# An antibody Fv against a pyocin immunity protein

The target was a pyocin immunity protein from the Pseudomonas putida group. Its site comprised an acidic, proline-bearing loop, a turn between strands and one face of a helix.

Target sequence: MNITQLKTYLDNLGRPLDELVAESIFPSGPILEPFPESLSIFIEPVPGLTASFWAETRAFESISVLLVEGFSEAPVYAHALPEPYSVCKSRESALKIFGEPMLSKGPFKMPIVLQELGGWDKFALTSMGYPELAIVVDYDVQLNVTGFAFTVKETGYERDRAEAQSLIAASEPHRS

Starting heavy and light variable domains: VH: EVQLQESGTELVKPGASVKISCKASGYTFISSVMHWVKQRPEQGLEWIGYIRTKRGSTKYNEKFKVKATLTADQSSSTAYMQLNSLTSEDSAVYFCKRRIPLLPALEYWGQGTTLTVSS VL: DIELTQSPSSLSASLGGKVTITCKASQDIRNFLGWYQHKPGKGPRLLIHYASQLAPGIPSRFRGSGSGRDYSFSISNLEGGDIATYYCLQHSNPQTFGGGTKLEIK

Predicted structure:
């Protein structure tokens, strides 16, 4: 993916799926709904590249690039990325390129596949000229970059997850 | 205590239409899905369809696609099911069910609306 | 459509006993199956979600198990309050219920 192709995706984050298909930004084709009542729906324009849409609004919320084959059979993105993303190989590099993260998750274990993941950082894309967007950088346990996700600043999933935490806390006894 | 309140029992004539309501208590920003289920004593439970309550997108069981119309009014936290061209086969108890896809263990049911279509 | 074959259609058991109900799907449903208790005049009550996980507030004497096409539900240490009809529900499109199991306790 060259810089022009990436810019096209970033400029269109937030727009409805149907408009983007009509403008040939995404192909008309199967929309993936992996779970019953899925909160997000997906398109895979090419192997290793996944566009995510909020099911209720059909708004384009994220474009994700998988760089390293994991335990799953998910395909890896086979093409080069433009700078600085092509040289962002580690968490150390990500911090130098993007600055301080807005949000982070440390290492965690996937329950079903028994694979440890190195966590992720979410950065504002202000330094790249996109102050209304963010990038999530995923890591393995050695803190090498395994993928990127270019997102709107707050996805529908993030909003629902925050409400779910509030809903659970309101139903529990007080803590001292 | 009760999370969902359905409209009361209906007695209607064949060929009429009816609109059953399901009001959710409380206010939430979380994405929810309102399902509708038909119960007849000898035939058990049948899934009619669902509506995503924020934007009103729907999915229907093909069997009910012409019979039922699902709508929602987010400002009143109320979902509706309209049943058209009523026959004796539509006599049943109708339940609404709220699911929260992010929290699938939290599932709420209405008390049921009994519909009787007099032949 | 995915058919759920629920067995048996009725059960009679003693207080303090155990019962087992089965639900067989016509195809793999990837554990997207719930178990419900239904009493006359009330809405159904979710007991088990995702084939085996207890819903909030449900005692551990209710249990679910299985995978693929074959699912089981049991109630141990039966109480009079367990008199009800029990259903399985699978969440694929269209969603479908099992035929139900009416439980009586002597």
């Amino acid at each position: 993916m060259n810089i022009t192709q990436l810019k096209t995706y970033l400029d269109n984050l937030g727009r409805p799926l149907d408009e983007l298909v009509a403008e040939s930004i995404f192909p008309s084709g199967p929309i993936l709904e992996p779970f019953p009542e899925s909160l997000s729906i997906f398109i895979e324009p090419v192997p290793g590249l996944t566009a995510s849409f909020w099911a209720e609004t059909r708004a384009f919320e994220s474009i994700s690039v998988l760089l390293v084959e994991g335990f799953s059979e998910a395909p890896v993105y086979a093409h080069a990325l433009p700078e600085p993303y092509s040289v962002c190989k580690s968490r150390e590099s990500a911090l130098k390129i993007f600055g301080e993260p807005m949000l982070s998750k440390g290492p965690f274990k996937m329950p079903i596949v028994l694979q440890e993941l190195g966590g992720w950082d979410k950065f504002a894309l202000t330094s790249m000229g996109y102050p209304e967007l963010a990038i999530v950088v995923d890591y393995d346990v050695q803190l090498n970059v395994t993928g990127f996700a270019f997102t709107v600043k707050e996805t529908g999933y993030e909003r629902d997850r925050a409400e779910a935490q509030s809903l659970i806390a309101a139903s529990e006894p007080h803590r001292s | 205590e009760v999370q969902l309140q359905e409209s009361g029992t209906e007695l209607v004539k064949p060929g009429a239409s009816v609109k059953i309501s399901c009001k959710a208590s409380g206010y939430t920003f979380i994405s929810s899905v309102m399902h509708w289920v038909k119960q007849r004593p000898e035939q058990g439970l049948e899934w009619i369809g669902y509506i995503r309550t924020k934007r009103g997108s729907t999915k229907y069981n093909e069997k009910f696609k012409v019979k039922a119309t699902l709508t929602a009014d987010q400002s009143s936290s109320t979902a509706y099911m309209q049943l058209n061209s009523l026959t004796s086969e539509d006599s049943a108890v109708y339940f609404c069910k709220r699911r929260i896809p992010l929290l699938p263990a939290l599932e709420y049911w209405g008390q049921g609306t009994t519909l009787t279509v007099s032949s | 459509d995915i058919e759920l074959t629920q067995s048996p259609s009725s059960l009679s058991a003693s207080l303090g006993g155990k019962v087992t109900i089965t639900c067989k799907a016509s195809q793999d449903i990837r554990n997207f199956l719930g178990w419900y208790q239904h009493k006359p005049g009330k809405g159904p009550r979710l007991l088990i979600h995702y084939a085996s996980q207890l819903a909030p507030g449900i005692p551990s004497r209710f249990r679910g198990s299985g995978s693929g096409r074959d699912y089981s539900f049991s109630i141990s240490n039966l109480e009079g309050g367990d008199i009800a009809t029990y259903y399985c529900l699978q969440h694929s499109n269209p969603q479908t219920f099992g035929g139900g199991t009416k439980l009586e306790i002597k």

Numbering runs sequentially along each chain; residues labelled heavy or light are the antibody's. All structures and binding outcomes here came from computation, not experiment. Each round modified the best design so far, called the reference.

## Round 1: Heavy 28 and 30, light 30 and 32

Asparagine went in place of heavy Thr28 and Ile30, tyrosine of light Arg30, and glutamine of light Phe32. The threonine had grazed target Glu163, and the isoleucine lay against Asp160, Glu163 and Ala164. The arginine hydrogen-bonded to the target's Pro34 backbone, and the phenylalanine covered Phe35 and Pro36.

The variant showed greatly reduced predicted binding, with no reliable pose. Losing nonpolar contact at both helix and loop may have been responsible.

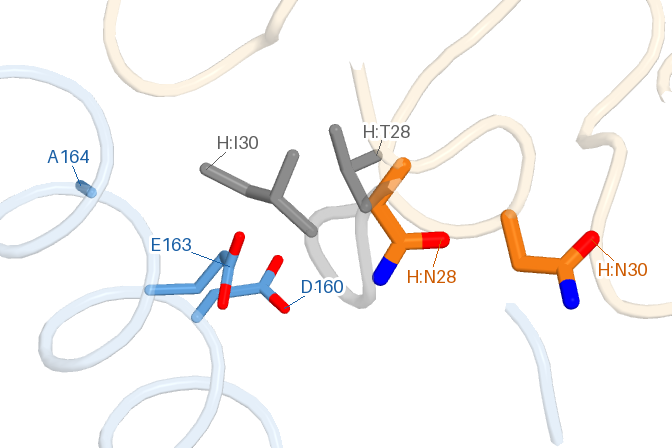
Asparagines in place of heavy Thr28 and Ile30, overlaid on the reference pose (old side chains gray, new orange), with target Asp160, Glu163 and Ala164 (blue). Dashes in these pictures mark polar contacts in a single prediction; the discussion ignores those that don't recur across predictions.

## Round 2: Heavy 28, 32, 50 and 52

The heavy chain received serine in place of Thr28 and Arg52, threonine of Ser32, and leucine of Tyr50. Tyr50 had touched target Glu37, while Arg52 engaged target Glu33 and the Ser38 backbone; the others made little contact.

Against the reference, this set lost heavily on predicted binding. Its placement was uncertain, perhaps because serine could not supply arginine's salt bridge.

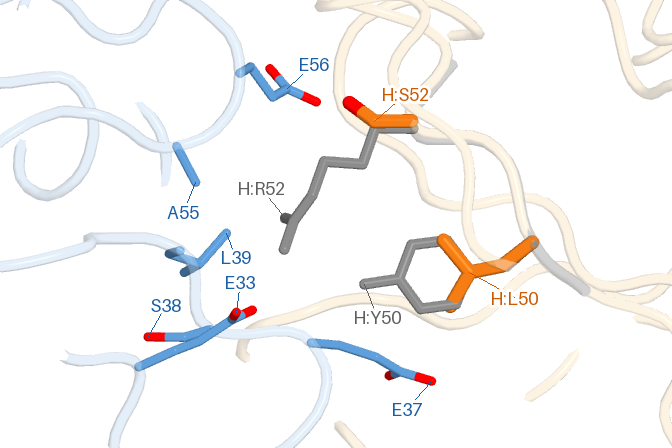
Heavy Leu50 and Ser52 on the reference pose, with target Glu33, Glu37 and Ser38.

## Round 3: Light 91

Tryptophan went in place of light His91, which rested on target Pro36.

For this replacement, modelled binding was lower. Tryptophan still met Pro36, and heavy Arg52, Lys54 and Arg55 gained contacts, but heavy Lys59 lost its salt bridge to target Glu33. The larger ring may have shifted the fit unfavorably in this background.

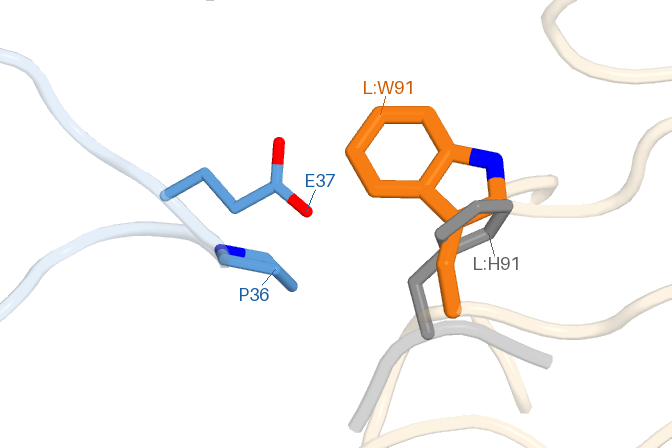
Tryptophan in place of light His91, with target Pro36 and Glu37.

## Round 4: Heavy 32, 35 and 50, light 30

Histidine went in place of heavy Ser32, lysine of heavy Tyr50, and tyrosine of both heavy His35 and light Arg30. His35 had hydrogen-bonded to target Glu37, which Tyr50 flanked; Arg30 held target Pro34, and Ser32 had no steady partner.

For predicted binding, the combination was very harmful, leaving no dependable pose. Disturbing the surroundings of Glu37 was one plausible cause.

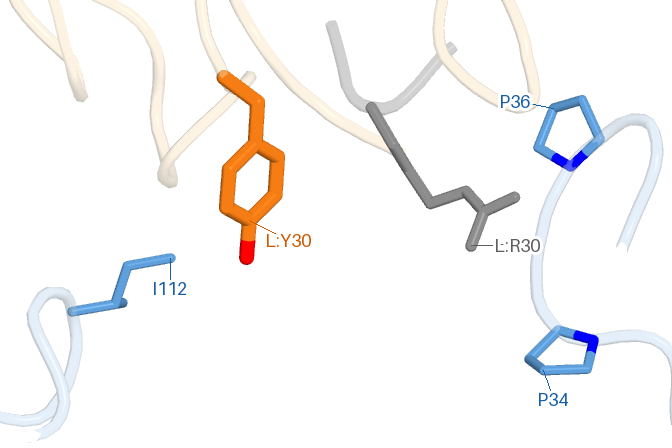
Tyrosine in place of light Arg30 on the reference pose, with target Pro34 and Pro36.

## Round 5: Heavy 30, 31 and 103, light 32

Valine went in place of heavy Ile30, histidine of heavy Ser31, proline of heavy Leu103, and isoleucine of light Phe32. Ile30 and Leu103 had touched the target helix, and Phe32 the loop; Ser31 hydrogen-bonded to target Glu56 and Asp160.

The variant showed sharply reduced computed binding and could not be placed confidently. Histidine may have crowded serine's niche, although no replacement was isolated.

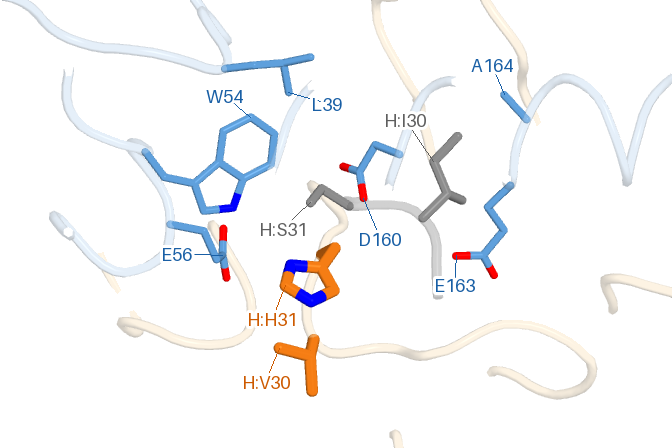
Heavy Val30 and His31 replacements, with target Glu56, Asp160 and Ala164.

## Round 6: Heavy 106

Aspartate went in place of heavy Leu106, which only brushed target Leu167.

Against the reference, aspartate was predicted to lose by a wide margin. No clear pose emerged. So slight a contact hardly explained this; a charge may have been costly in nonpolar surroundings, or unsettled the antibody loop.

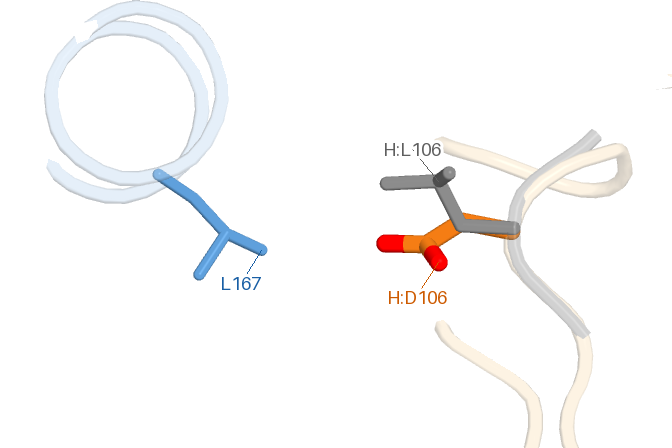
Aspartate in place of heavy Leu106 on the reference pose, with target Leu167.

## Round 7: Heavy 54

Glycine went in place of heavy Lys54, which leaned on target Glu56.

For glycine, predicted binding was higher, and this variant became the reference. Glycine scarcely reached Glu56, but heavy Tyr27 now met target Glu163, and heavy Arg52 settled against target Glu37 and Ala55. Removing the side chain perhaps allowed closer seating.

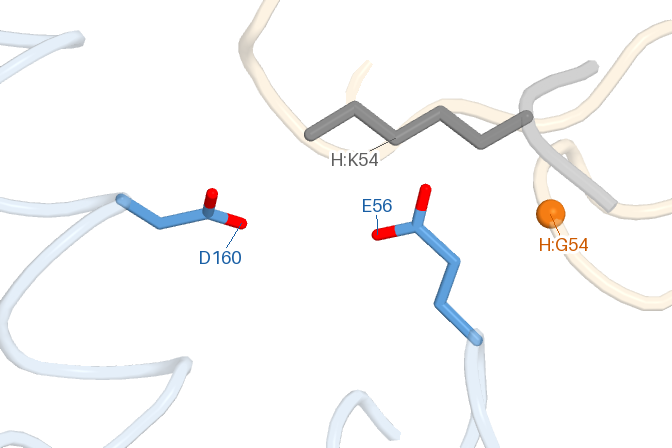
Glycine in place of heavy Lys54, with target Glu56 and Asp160.

## Round 8: Heavy 101

Leucine went in place of heavy Pro101, which contacted target Glu37 and Leu39.

For modelled binding, the replacement was harmful. Leucine kept both contacts, but heavy Arg99 lost its packing against Glu37. Proline's rigid ring probably helped shape this antibody loop.

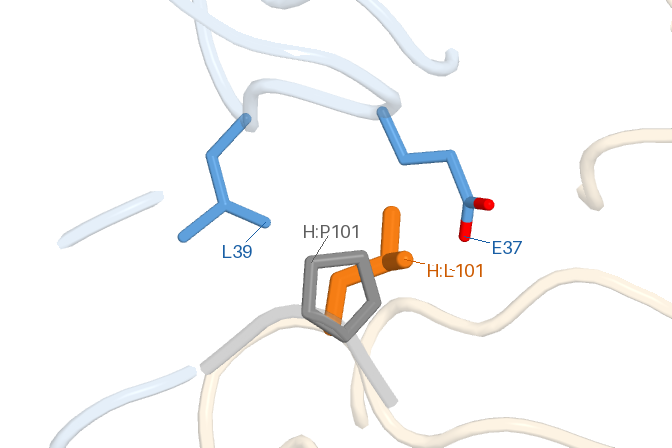
Leucine in place of heavy Pro101, with target Glu37 and Leu39.

## Round 9: Heavy 31, 52 and 99

The heavy chain took alanine in place of Ser31, glutamine of Arg52, and leucine of Arg99. The serine had hydrogen-bonded to target Glu56 and Asp160; the arginines paired with Glu33 and Glu37, respectively.

The variant showed far weaker predicted binding and no trustworthy pose, plausibly because several target carboxylates lost partners together.

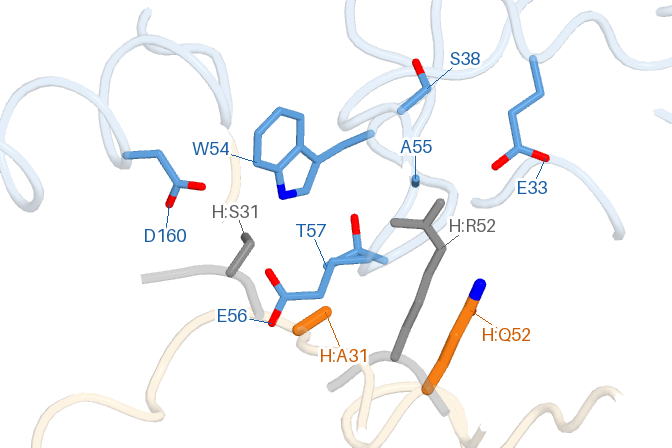
Heavy Ala31 and Gln52 on the reference pose, with target Glu33, Glu56 and Asp160.

## Round 10: Heavy 27, 52 and 54, light 92

Tryptophan went in place of heavy Tyr27, leucine of heavy Arg52, tyrosine of heavy Gly54, and glutamate of light Ser92. Tyr27 had hydrogen-bonded to target Glu163 and Arg52 paired with target Glu33; the other two skimmed target Glu56 and Pro36.

Against the reference, the set lost badly on computed binding, and its pose was unresolved. Removing a positive charge and adding a negative one probably suited this acidic site poorly.

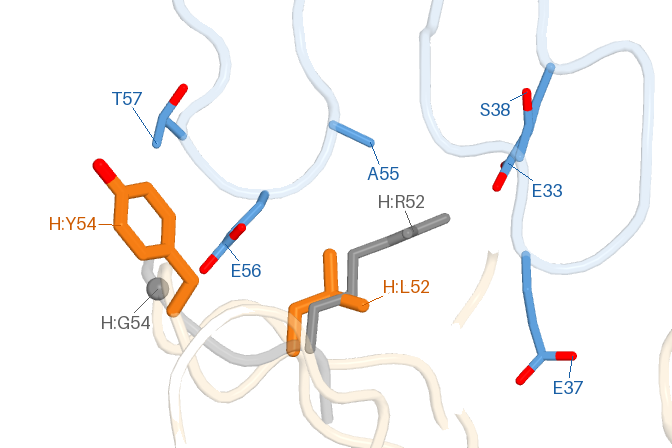
Heavy Leu52 and Tyr54 on the reference pose, with target Glu33 and Glu56.

## Round 11: Heavy 55 and 99, light 30

Serine went in place of heavy Arg55 and light Arg30, and glutamine of heavy Arg99. These arginines had, respectively, hydrogen-bonded to the target's Glu56 and Thr57 backbone, grazed Pro34 and Pro36, and paired with Glu37.

For this trio, expected binding was much lower, with no assured placement. Losing the Glu37 salt bridge was a likely contributor.

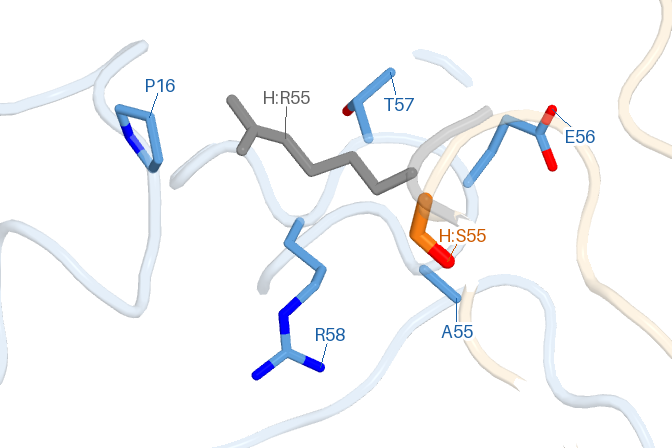
Serine in place of heavy Arg55, with target Glu56, Thr57 and Arg58.

## Round 12: Heavy 55 and 102, light 32 and 91

Serine went in place of heavy Arg55, isoleucine of heavy Leu102, tyrosine of light Phe32, and tryptophan of light His91. Arg55 had held the target turn, and Leu102 nestled among target Leu39, Tyr157, Asp160 and Arg161. Both light residues met target Pro36, the histidine only faintly.

For predicted binding, the combination was beneficial, and all four replacements entered the reference. Serine kept the backbone hydrogen bond to target Glu56 and touched Arg58, perhaps easing repulsion between arginines. Isoleucine retained leucine's partners, and both rings lay against Pro36, as aromatics often do with proline. Heavy Lys59 lost its salt bridge. Tryptophan alone had fared worse earlier, so it was either offset here or better accommodated.

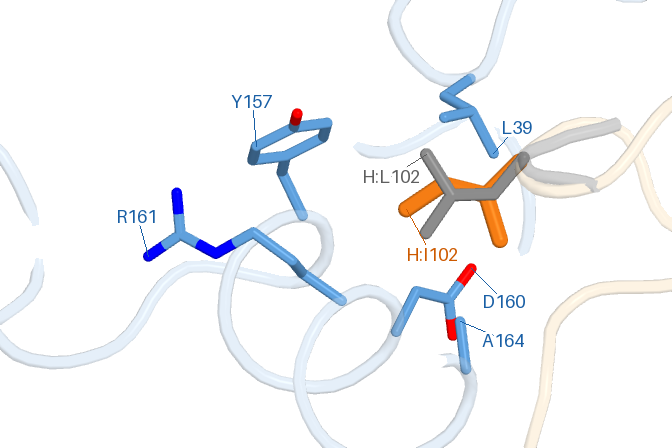
Isoleucine in place of heavy Leu102, with target Leu39, Tyr157, Asp160 and Arg161.

## Round 13: Light 30, 56 and 95

The light chain received lysine in place of Arg30, threonine of Pro56, and asparagine of Gln95. The glutamine had brushed target Glu37; the others lacked steady contacts.

The variant showed improved predicted binding and became the reference. None of the new residues consistently touched the target, but heavy Lys59 regained its salt bridge to target Glu33, suggesting an indirect effect.

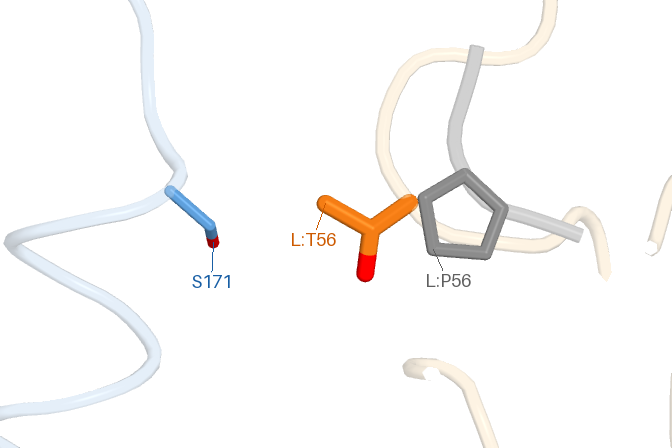
Threonine in place of light Pro56, with target Ser171.

## Round 14: Heavy 31 and 54, light 32

Glutamine went in place of heavy Ser31, proline of heavy Gly54, and alanine of light Tyr32. The serine had hydrogen-bonded to target Trp54 and Asp160, and the glycine backbone to Glu56; the tyrosine covered Pro36.

Against the reference, the set was predicted to lose heavily. No credible pose formed, possibly reflecting crowding, a constrained backbone or the missing aromatic ring.

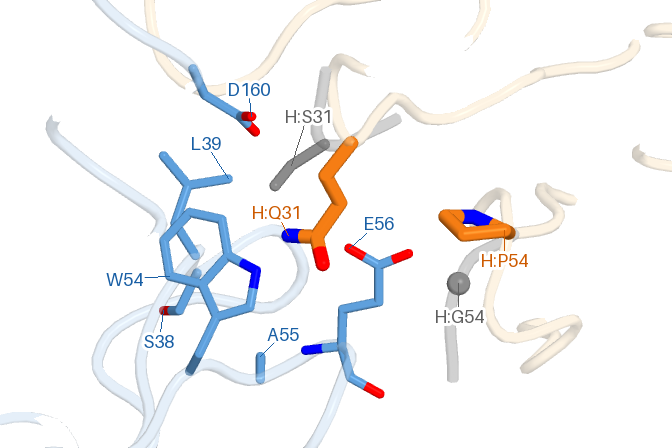
Heavy Gln31 and Pro54 replacements, with target Trp54, Glu56 and Asp160.

## Round 15: Heavy 55, 59 and 101

The heavy chain took glycine in place of Ser55, tyrosine of Lys59, and asparagine of Pro101. On the target, the serine had touched Glu56 and Arg58, the lysine Glu33, and the proline Glu37 and Leu39.

For these replacements, modelled binding was far lower. Glycine kept only the backbone bond to Glu56, and tyrosine found no steady partner. Asparagine touched Leu39 and hydrogen-bonded to the Glu37 backbone, apparently too little to repay the lost salt bridge, packing and rigidity.

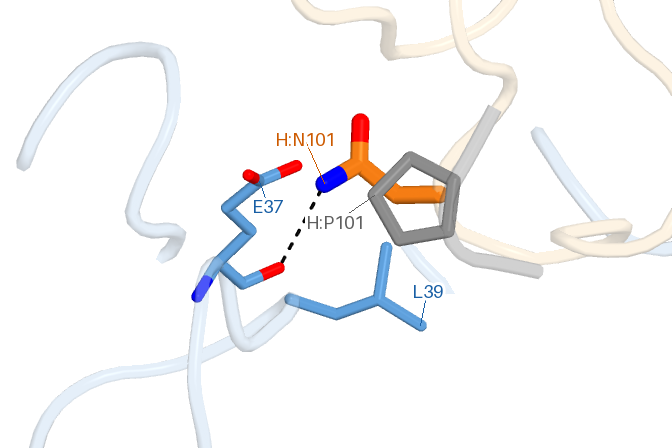
Asparagine in place of heavy Pro101, with target Glu37 and Leu39.

## The resulting design and what the target favored

The best design came from round 13 and was predicted to bind far better than the start. It carried heavy Gly54, Ser55 and Ile102, and light Lys30, Tyr32, Thr56, Trp91 and Asn95.

Final sequences: VH: EVQLQESGTELVKPGASVKISCKASGYTFISSVMHWVKQRPEQGLEWIGYIRTGSGSTKYNEKFKVKATLTADQSSSTAYMQLNSLTSEDSAVYFCKRRIPILPALEYWGQGTTLTVSS VL: DIELTQSPSSLSASLGGKVTITCKASQDIKNYLGWYQHKPGKGPRLLIHYASQLATGIPSRFRGSGSGRDYSFSISNLEGGDIATYYCLQWSNPNTFGGGTKLEIK

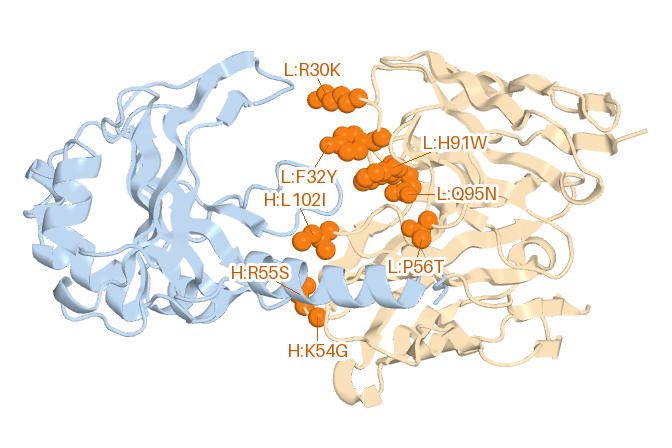
The final complex, target pale blue and antibody pale orange, with side chains that differ from the start as orange spheres.

The predictions favored positive or hydrogen-bonding partners for the target's carboxylates: heavy Arg52 and Lys59 for Glu33, heavy His35 and Arg99 for Glu37, and a small heavy Ser31 for Asp160. They favored nonpolar side chains at heavy 30, 102, 103 and 106 along the helix, heavy Tyr50 and Pro101 beside target Glu37, and aromatic rings at light 32 and 91 against target Pro36. At the turn, small residues at heavy 54 and 55 sufficed, bonding through their backbones.

They disfavored aspartate at heavy 106, replacing heavy Pro101, and combinations that stripped away carboxylate partners or aromatic cover. Because most replacements came in groups, the preferences isolated at heavy 54, 101 and 106 were the best supported.